# Engineering a nanobody against an Actinomadura NIPSNAP family protein

Target, a NIPSNAP family containing protein from Actinomadura: MTGVLDTVVLPEPTVEMWLRRWRGEYLPGARERGLRFERMWRCYTGPEQVTVYLLWSLQTAYDFYAMRAAAAADPSVTEFWAATDALAHDRERRVLEEVPCPAG

Starting nanobody, numbered sequentially along the chain: QVQLQESGGGLVQAGGSLRLSCAASGSTSGIYTMGWYRQAPGKEREFVAGISSDGSTVYADSVKGRFTISRDNDTVYLQMNSLKPEDTAVYYCAAELYVPRRGGGDGDYWGQGTQVTVSS

Structure prediction before any mutation:
Amino acid sequence: MTGVLDTVVLPEPTVEMWLRRWRGEYLPGARERGLRFERMWRCYTGPEQVTVYLLWSLQTAYDFYAMRAAAAADPSVTEFWAATDALAHDRERRVLEEVPCPAG
Amino acid sequence: QVQLQESGGGLVQAGGSLRLSCAASGSTSGIYTMGWYRQAPGKEREFVAGISSDGSTVYADSVKGRFTISRDNDTVYLQMNSLKPEDTAVYYCAAELYVPRRGGGDGDYWGQGTQVTVSS
């Protein structure tokens, strides 16, 4: 299983609006491209600064490659991230390989 | 930044073989995957074959057993055997970084493409 972690560093006043836009503009397309949304977190990481963490998963390596092709062909992906970059102090995406861990 | 340059395309008869190359240059130490995609006229770009930094390979069902992806340092190859007219397309090389950052979409890099034409 491949994990994808998005990290978006936002001014606190913009967080709720950004989450609504993410839900409406990015999430549906991401699901169609094969990204399974797992979990979201947020925390304060500075004065009036909130970092949002968004964890996705893909079942197979094939799904990652297929999602990449689909995302490259979808202009709404570029538009969404450009709008995010106009608000955010920073963002990154990390590709993660699962390491099985014992339950609690 | 990463730059990708494809080569090795051309015209070949059905049943023949071609070998594509993709050379990556620039800040290549962060490359997570490299892969080959193709786009035929009037069709969407589709995945062909990929190789990850640990050497793991993945193939589209349509090319399994006929195509082989391999990597030597920052150059990725696609050996295409038993070519069919349906394989006719522009072939693109792509790379994904472990930690792409802001500036663009989901953080991938693409070559300009190389034409493969398979005649019957």

All structures and effects described here come from computational predictions, not measurements.

## 1. Candidate D54E/V99F

Following D54E/V99F, predicted binding is essentially unaltered. Binder position 54, in CDR2, makes no stable contact with either side chain. In CDR3, V99 rests against target E92 and R94, whereas the larger phenylalanine only grazes that strand. The starting design remains the current lead.

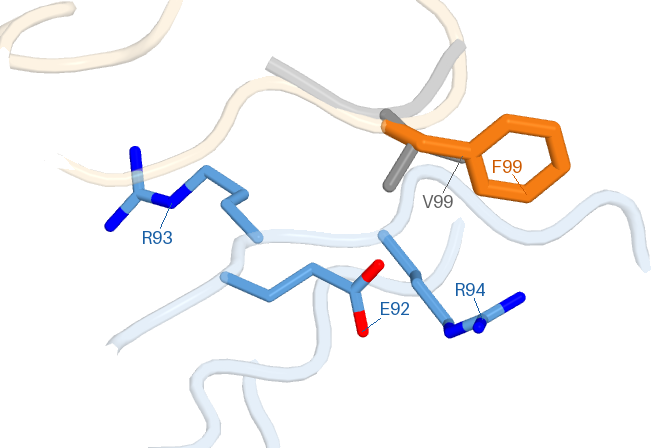
V99F is shown with the old side chain in gray, the new one in orange, and target E92, R93 and R94 in blue. Throughout, dashed lines are the polar contacts of just the one model drawn; a bond that most other predictions lack is treated as absent in the text.

## 2. Candidate Y32N/T33H

The binder is changed by Y32N/T33H, and predicted binding is impaired. In CDR1, asparagine gives up the tyrosine's packing against target F64 and V95, while H33 keeps contact with target Y65 and reaches F64. Binder E96 and D106 lose their salt bridges to target R68, which may contribute to the decline.

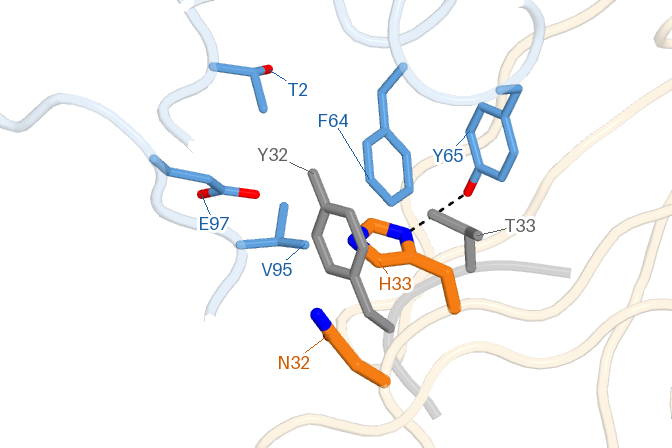
T33H and Y32N appear with target F64, Y65 and V95.

## 3. Candidate R102Y/G105Q

In the R102Y/G105Q variant, predicted recognition is poorer than in the current lead. R102 in CDR3 forms a salt bridge with target D85 and hydrogen bonds to the target backbone at D85, A88, H89 and R91. Uncharged tyrosine merely brushes D85. Q105 meets target T78 but loses the glycine's backbone bond to target R91, so both mutations plausibly loosen the loop.

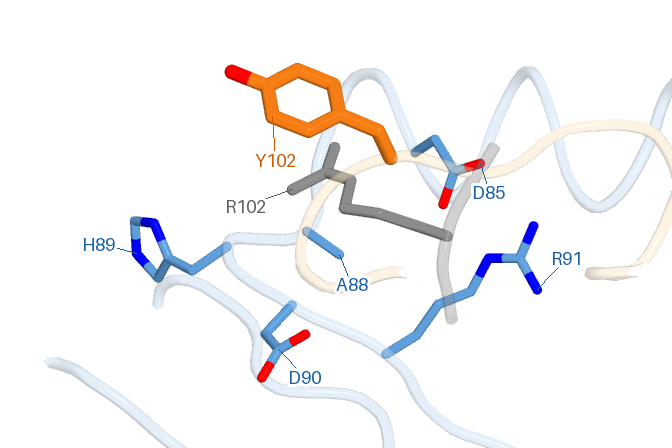
R102Y is drawn with target D85, A88, H89, D90 and R91.

## 4. Candidate Y32N/P100V/G107F

Swapped into the current lead, Y32N/P100V/G107F does not appreciably alter modelled binding. V100 keeps the proline's backbone hydrogen bond to target R93 but not its packing, which F107 now supplies. N32 again loses the tyrosine's packing, and binder G105 releases target R91. Gains and losses may cancel, and the lead is unchanged.

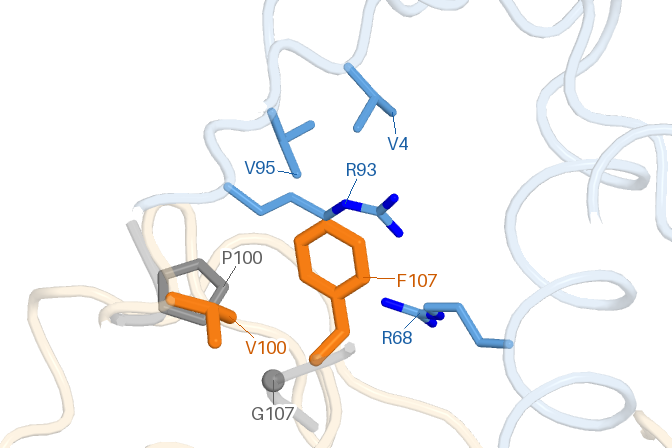
P100V and G107F appear with target V4, R68, R93 and V95.

## 5. Candidate Y98D/D106F

Under Y98D/D106F, predicted affinity goes down. Binder D106 hydrogen bonds to target Y26 and W81 and pairs with target R68 and R93. Phenylalanine cannot make these bonds and lies against target A71 instead. D98 gains a salt bridge to target R94 but loses a backbone bond to target V95, apparently too little compensation.

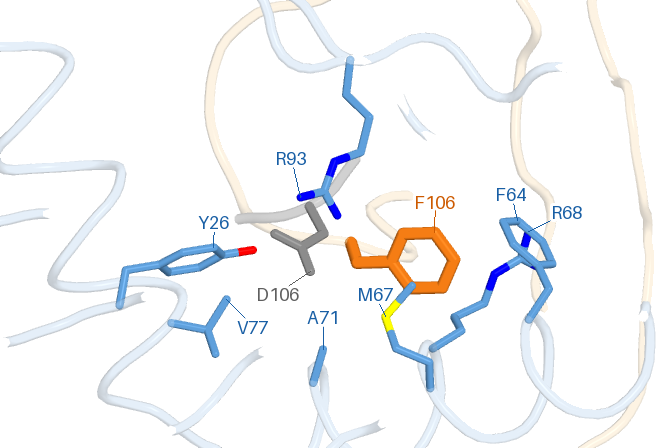
D106F is shown among target residues including Y26, R68, A71 and R93.

## 6. Candidate Y59N/G103A/G104L

Following Y59N/G103A/G104L, predicted binding is greatly reduced. Binder positions 59 and 104 have only marginal contact before and after. A103 loses the glycine's backbone bond to target D85, and binder R102 loses its bond to the D85 backbone. Glycine may permit a loop shape that larger residues resist, although no mutation is tested alone.

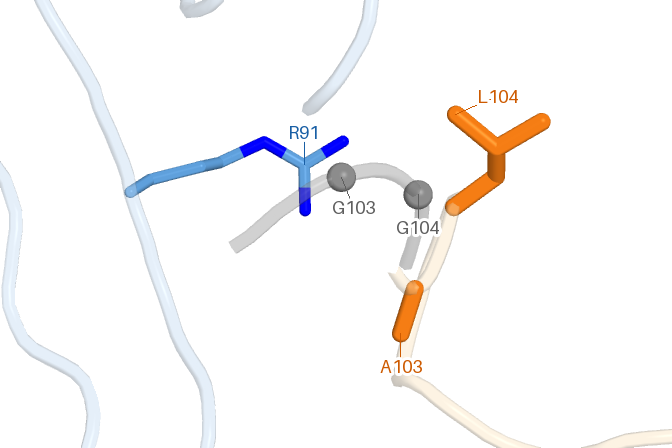
G103A and G104L appear near target R91, with the old binder laid onto the new pose.

## 7. Candidate Y32N/P100V

The binder is changed by Y32N/P100V, and the predicted result is stronger binding. N32 has no stable target contact, and V100 preserves the backbone bond to target R93. Several polar contacts disappear elsewhere, so the contacts do not explain the gain. Candidate 4 differs only by G107F, which therefore seems to cancel the benefit. Y32N/P100V becomes the current lead.

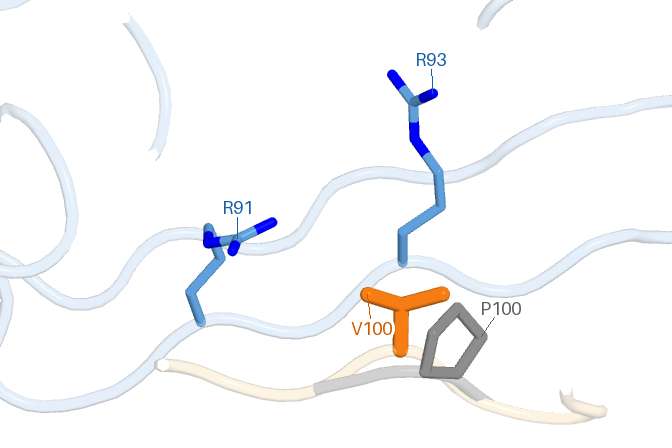
P100V is drawn beside target R91 and R93.

## 8. Candidate G103L/D106R

In the G103L/D106R variant, modelled recognition is poorer than in the current lead. L103 loses the backbone bond to target D85, as alanine did, and binder G105 loses its bond to target R91. Binder position 106 touches the target only lightly with either residue, though the charge reversal may be unwelcome near the target's arginines.

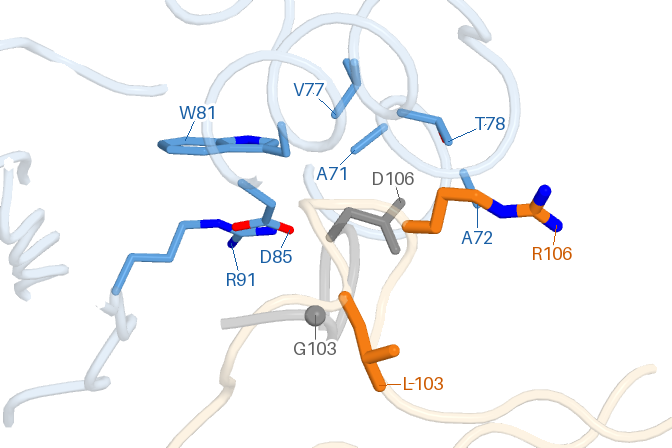
D106R and G103L appear with target A72, T78, W81, D85 and R91.

## 9. Candidate V58A/V100F

Swapped into the current lead, V58A/V100F severely impairs predicted binding. In CDR2, the smaller A58 keeps target Y65 but exchanges Y62 for A61. The backbone of F100 bonds to target R91 instead of R93, and binder R101 switches from target E92 to D90. This suggests that CDR3 slips along the target strand.

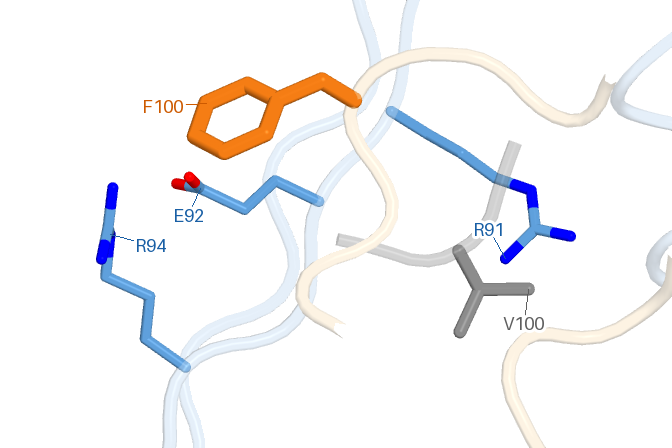
V100F is shown with target R91, E92 and R94, with the old binder superposed on the new pose.

## 10. Candidate Y98A/R101K/D108Q

Under Y98A/R101K/D108Q, predicted affinity goes up. Y98 only skims the target in the lead, whereas A98 restores the backbone bond to target V95. K101 keeps the salt bridge to target E92 without the arginine's close, presumably repulsive approach to target R94. Q108 still lies against target R68, whose salt bridge passes to binder E96. The credit cannot be divided, and all three mutations are carried forward.

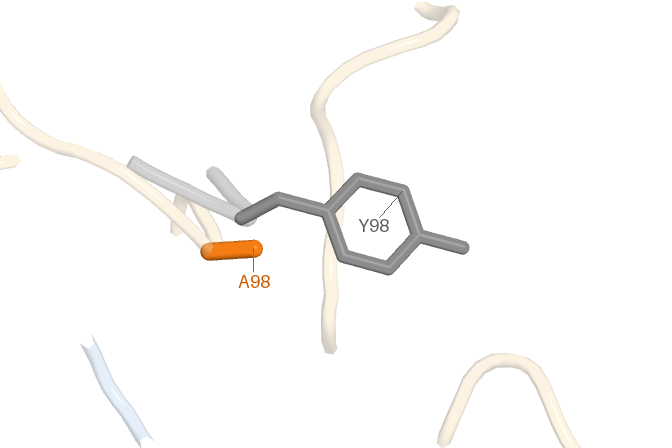
Y98A is shown with no target residue close enough to draw.

## 11. Candidate S29Y/V100G

Following S29Y/V100G, computed binding is sharply reduced. Binder position 29 has no stable contact either way. In the current lead, V100 both bonds to and packs against target R93, but glycine keeps only the backbone bond. Binder A98 also loses its bond to target V95, so added flexibility may weaken the strand pairing.

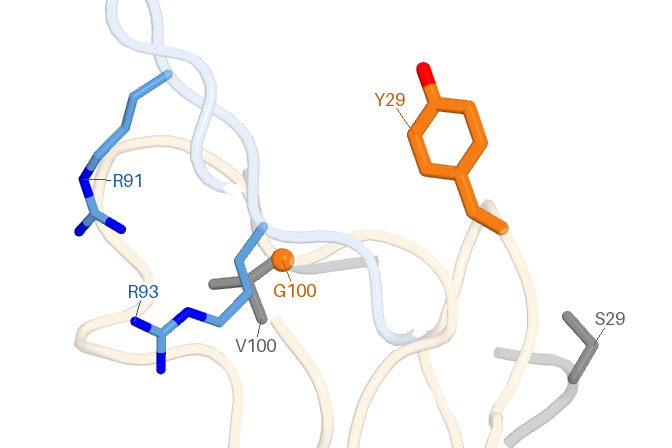
V100G and S29Y are drawn with target R91 and R93.

## 12. Candidate V100G/Q108D

The binder is changed by V100G/Q108D, and a large impairment of binding is predicted. D108 regains its salt bridge to target R68, but G100 loses both packing and backbone bonding to target R93. V100G is shared with the previous candidate, making it the likelier cause.

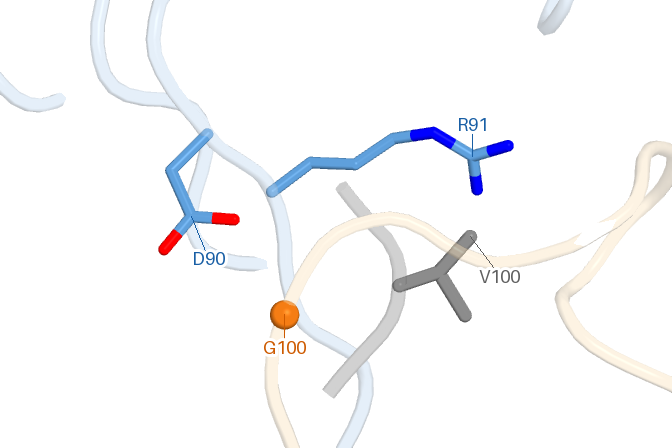
V100G appears near target D90 and R91, with the old binder laid onto the new pose.

## 13. Candidate E96T/V99I/Q108D

In the E96T/V99I/Q108D variant, predicted recognition roughly equals that of the current lead. I99, branched like valine, keeps the packing against target E92 and R94. T96 stays against target F64 but loses its contacts with R68, while D108 gains a salt bridge to that arginine. The exchange appears balanced and is not carried forward.

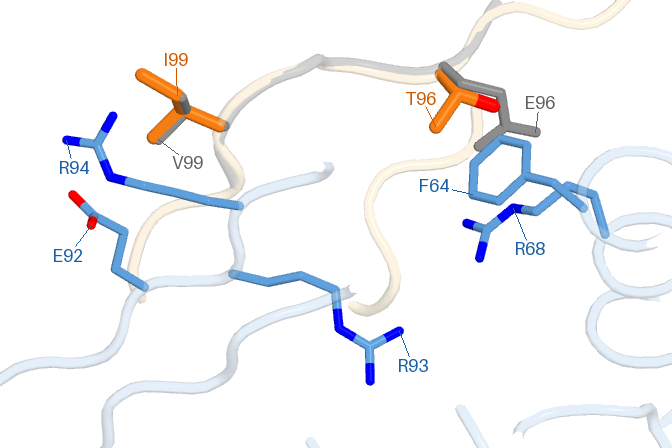
V99I and E96T appear with target F64, R68, E92, R93 and R94.

## 14. Candidate E96Y/G104N

Swapped into the current lead, E96Y/G104N boosts predicted binding. Y96 gives up the salt bridge to target R68 but packs across target F64, R68 and V95, and binder Q108 gains a hydrogen bond to R68. An aromatic ring plausibly suits these hydrophobic residues and the flat arginine group. N104 remains peripheral, though it could influence loop shape. Both mutations join the lead.

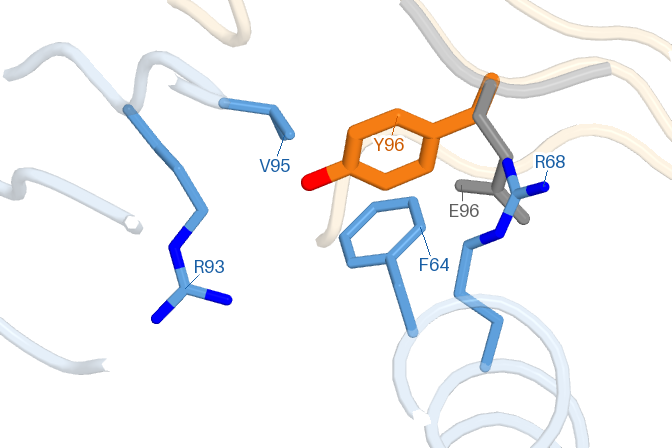
E96Y is shown with target F64, R68, R93 and V95.

## 15. Candidate G50R/A98S

Under G50R/A98S, expected affinity falls steeply. S98, like the alanine, makes only faint contact. In CDR2, R50 presses against target Y62 and Y65, while binder Y37 and F47 lose their packing against Y65 and binder I51 loses its backbone bond to it. The long arginine probably crowds the space that glycine leaves for this tyrosine.

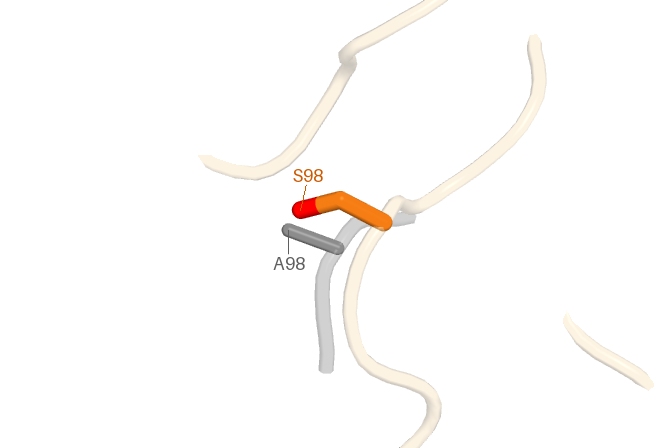
A98S is shown with no target residue near enough to include.

## 16. Candidate T33D/V99G/Q108D

Following T33D/V99G/Q108D, predicted binding is greatly reduced. D33 and D108 each replace a hydrogen bond to target R68 with a salt bridge, while G99 loses the packing against target E92 and R94. Since candidate 13 tolerates Q108D, suspicion falls on the missing valine or the extra charge at position 33.

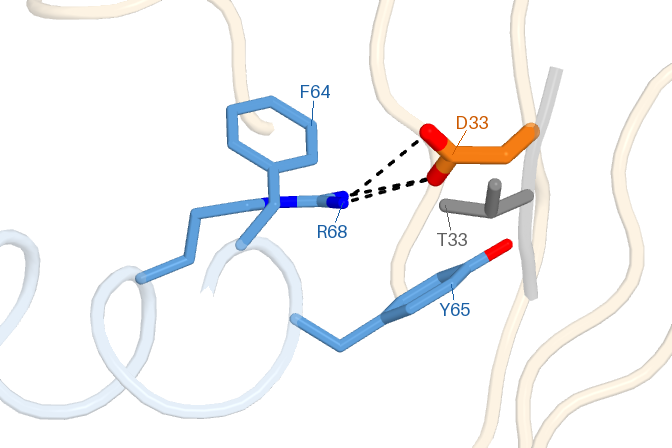
T33D is drawn with target F64, Y65 and R68.

## The final design and what the target favors

The best design is candidate 14, which carries Y32N/E96Y/Y98A/P100V/R101K/G104N/D108Q. It is predicted to bind far better than the starting nanobody, with a confidently modelled interface.

Final sequence: QVQLQESGGGLVQAGGSLRLSCAASGSTSGINTMGWYRQAPGKEREFVAGISSDGSTVYADSVKGRFTISRDNDTVYLQMNSLKPEDTAVYYCAAYLAVVKRGNGDGQYWGQGTQVTVSS

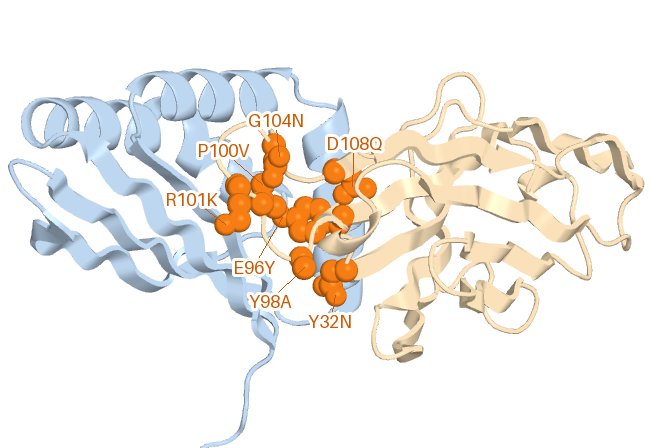
The final complex shows the target in pale blue and the binder in pale orange, with side chains that differ from the start as orange spheres.

The predictions favor a CDR3 that pairs with the target strand from R91 to V95. Binder position 99 suits valine or isoleucine, and position 100 suits valine. K101 supplies a positive charge for target E92, while R102, G103 and G105 hold the loop against target D85 and R91.

On the target helix, the models favor binder Y37, F47 and V58 around Y65, with G50 leaving room. Target F64 and R68 appear well served by an aromatic residue at binder position 96 and neutral hydrogen bonding partners at 33 and 108. Extra salt bridges to R68 bring no evident benefit.

Because the mutations come in groups, the cautions are inferences. The predictions disfavor glycine at binder positions 99 and 100, bulk at 50, 100 and 107, and replacement of R102, G103, G105 or D106.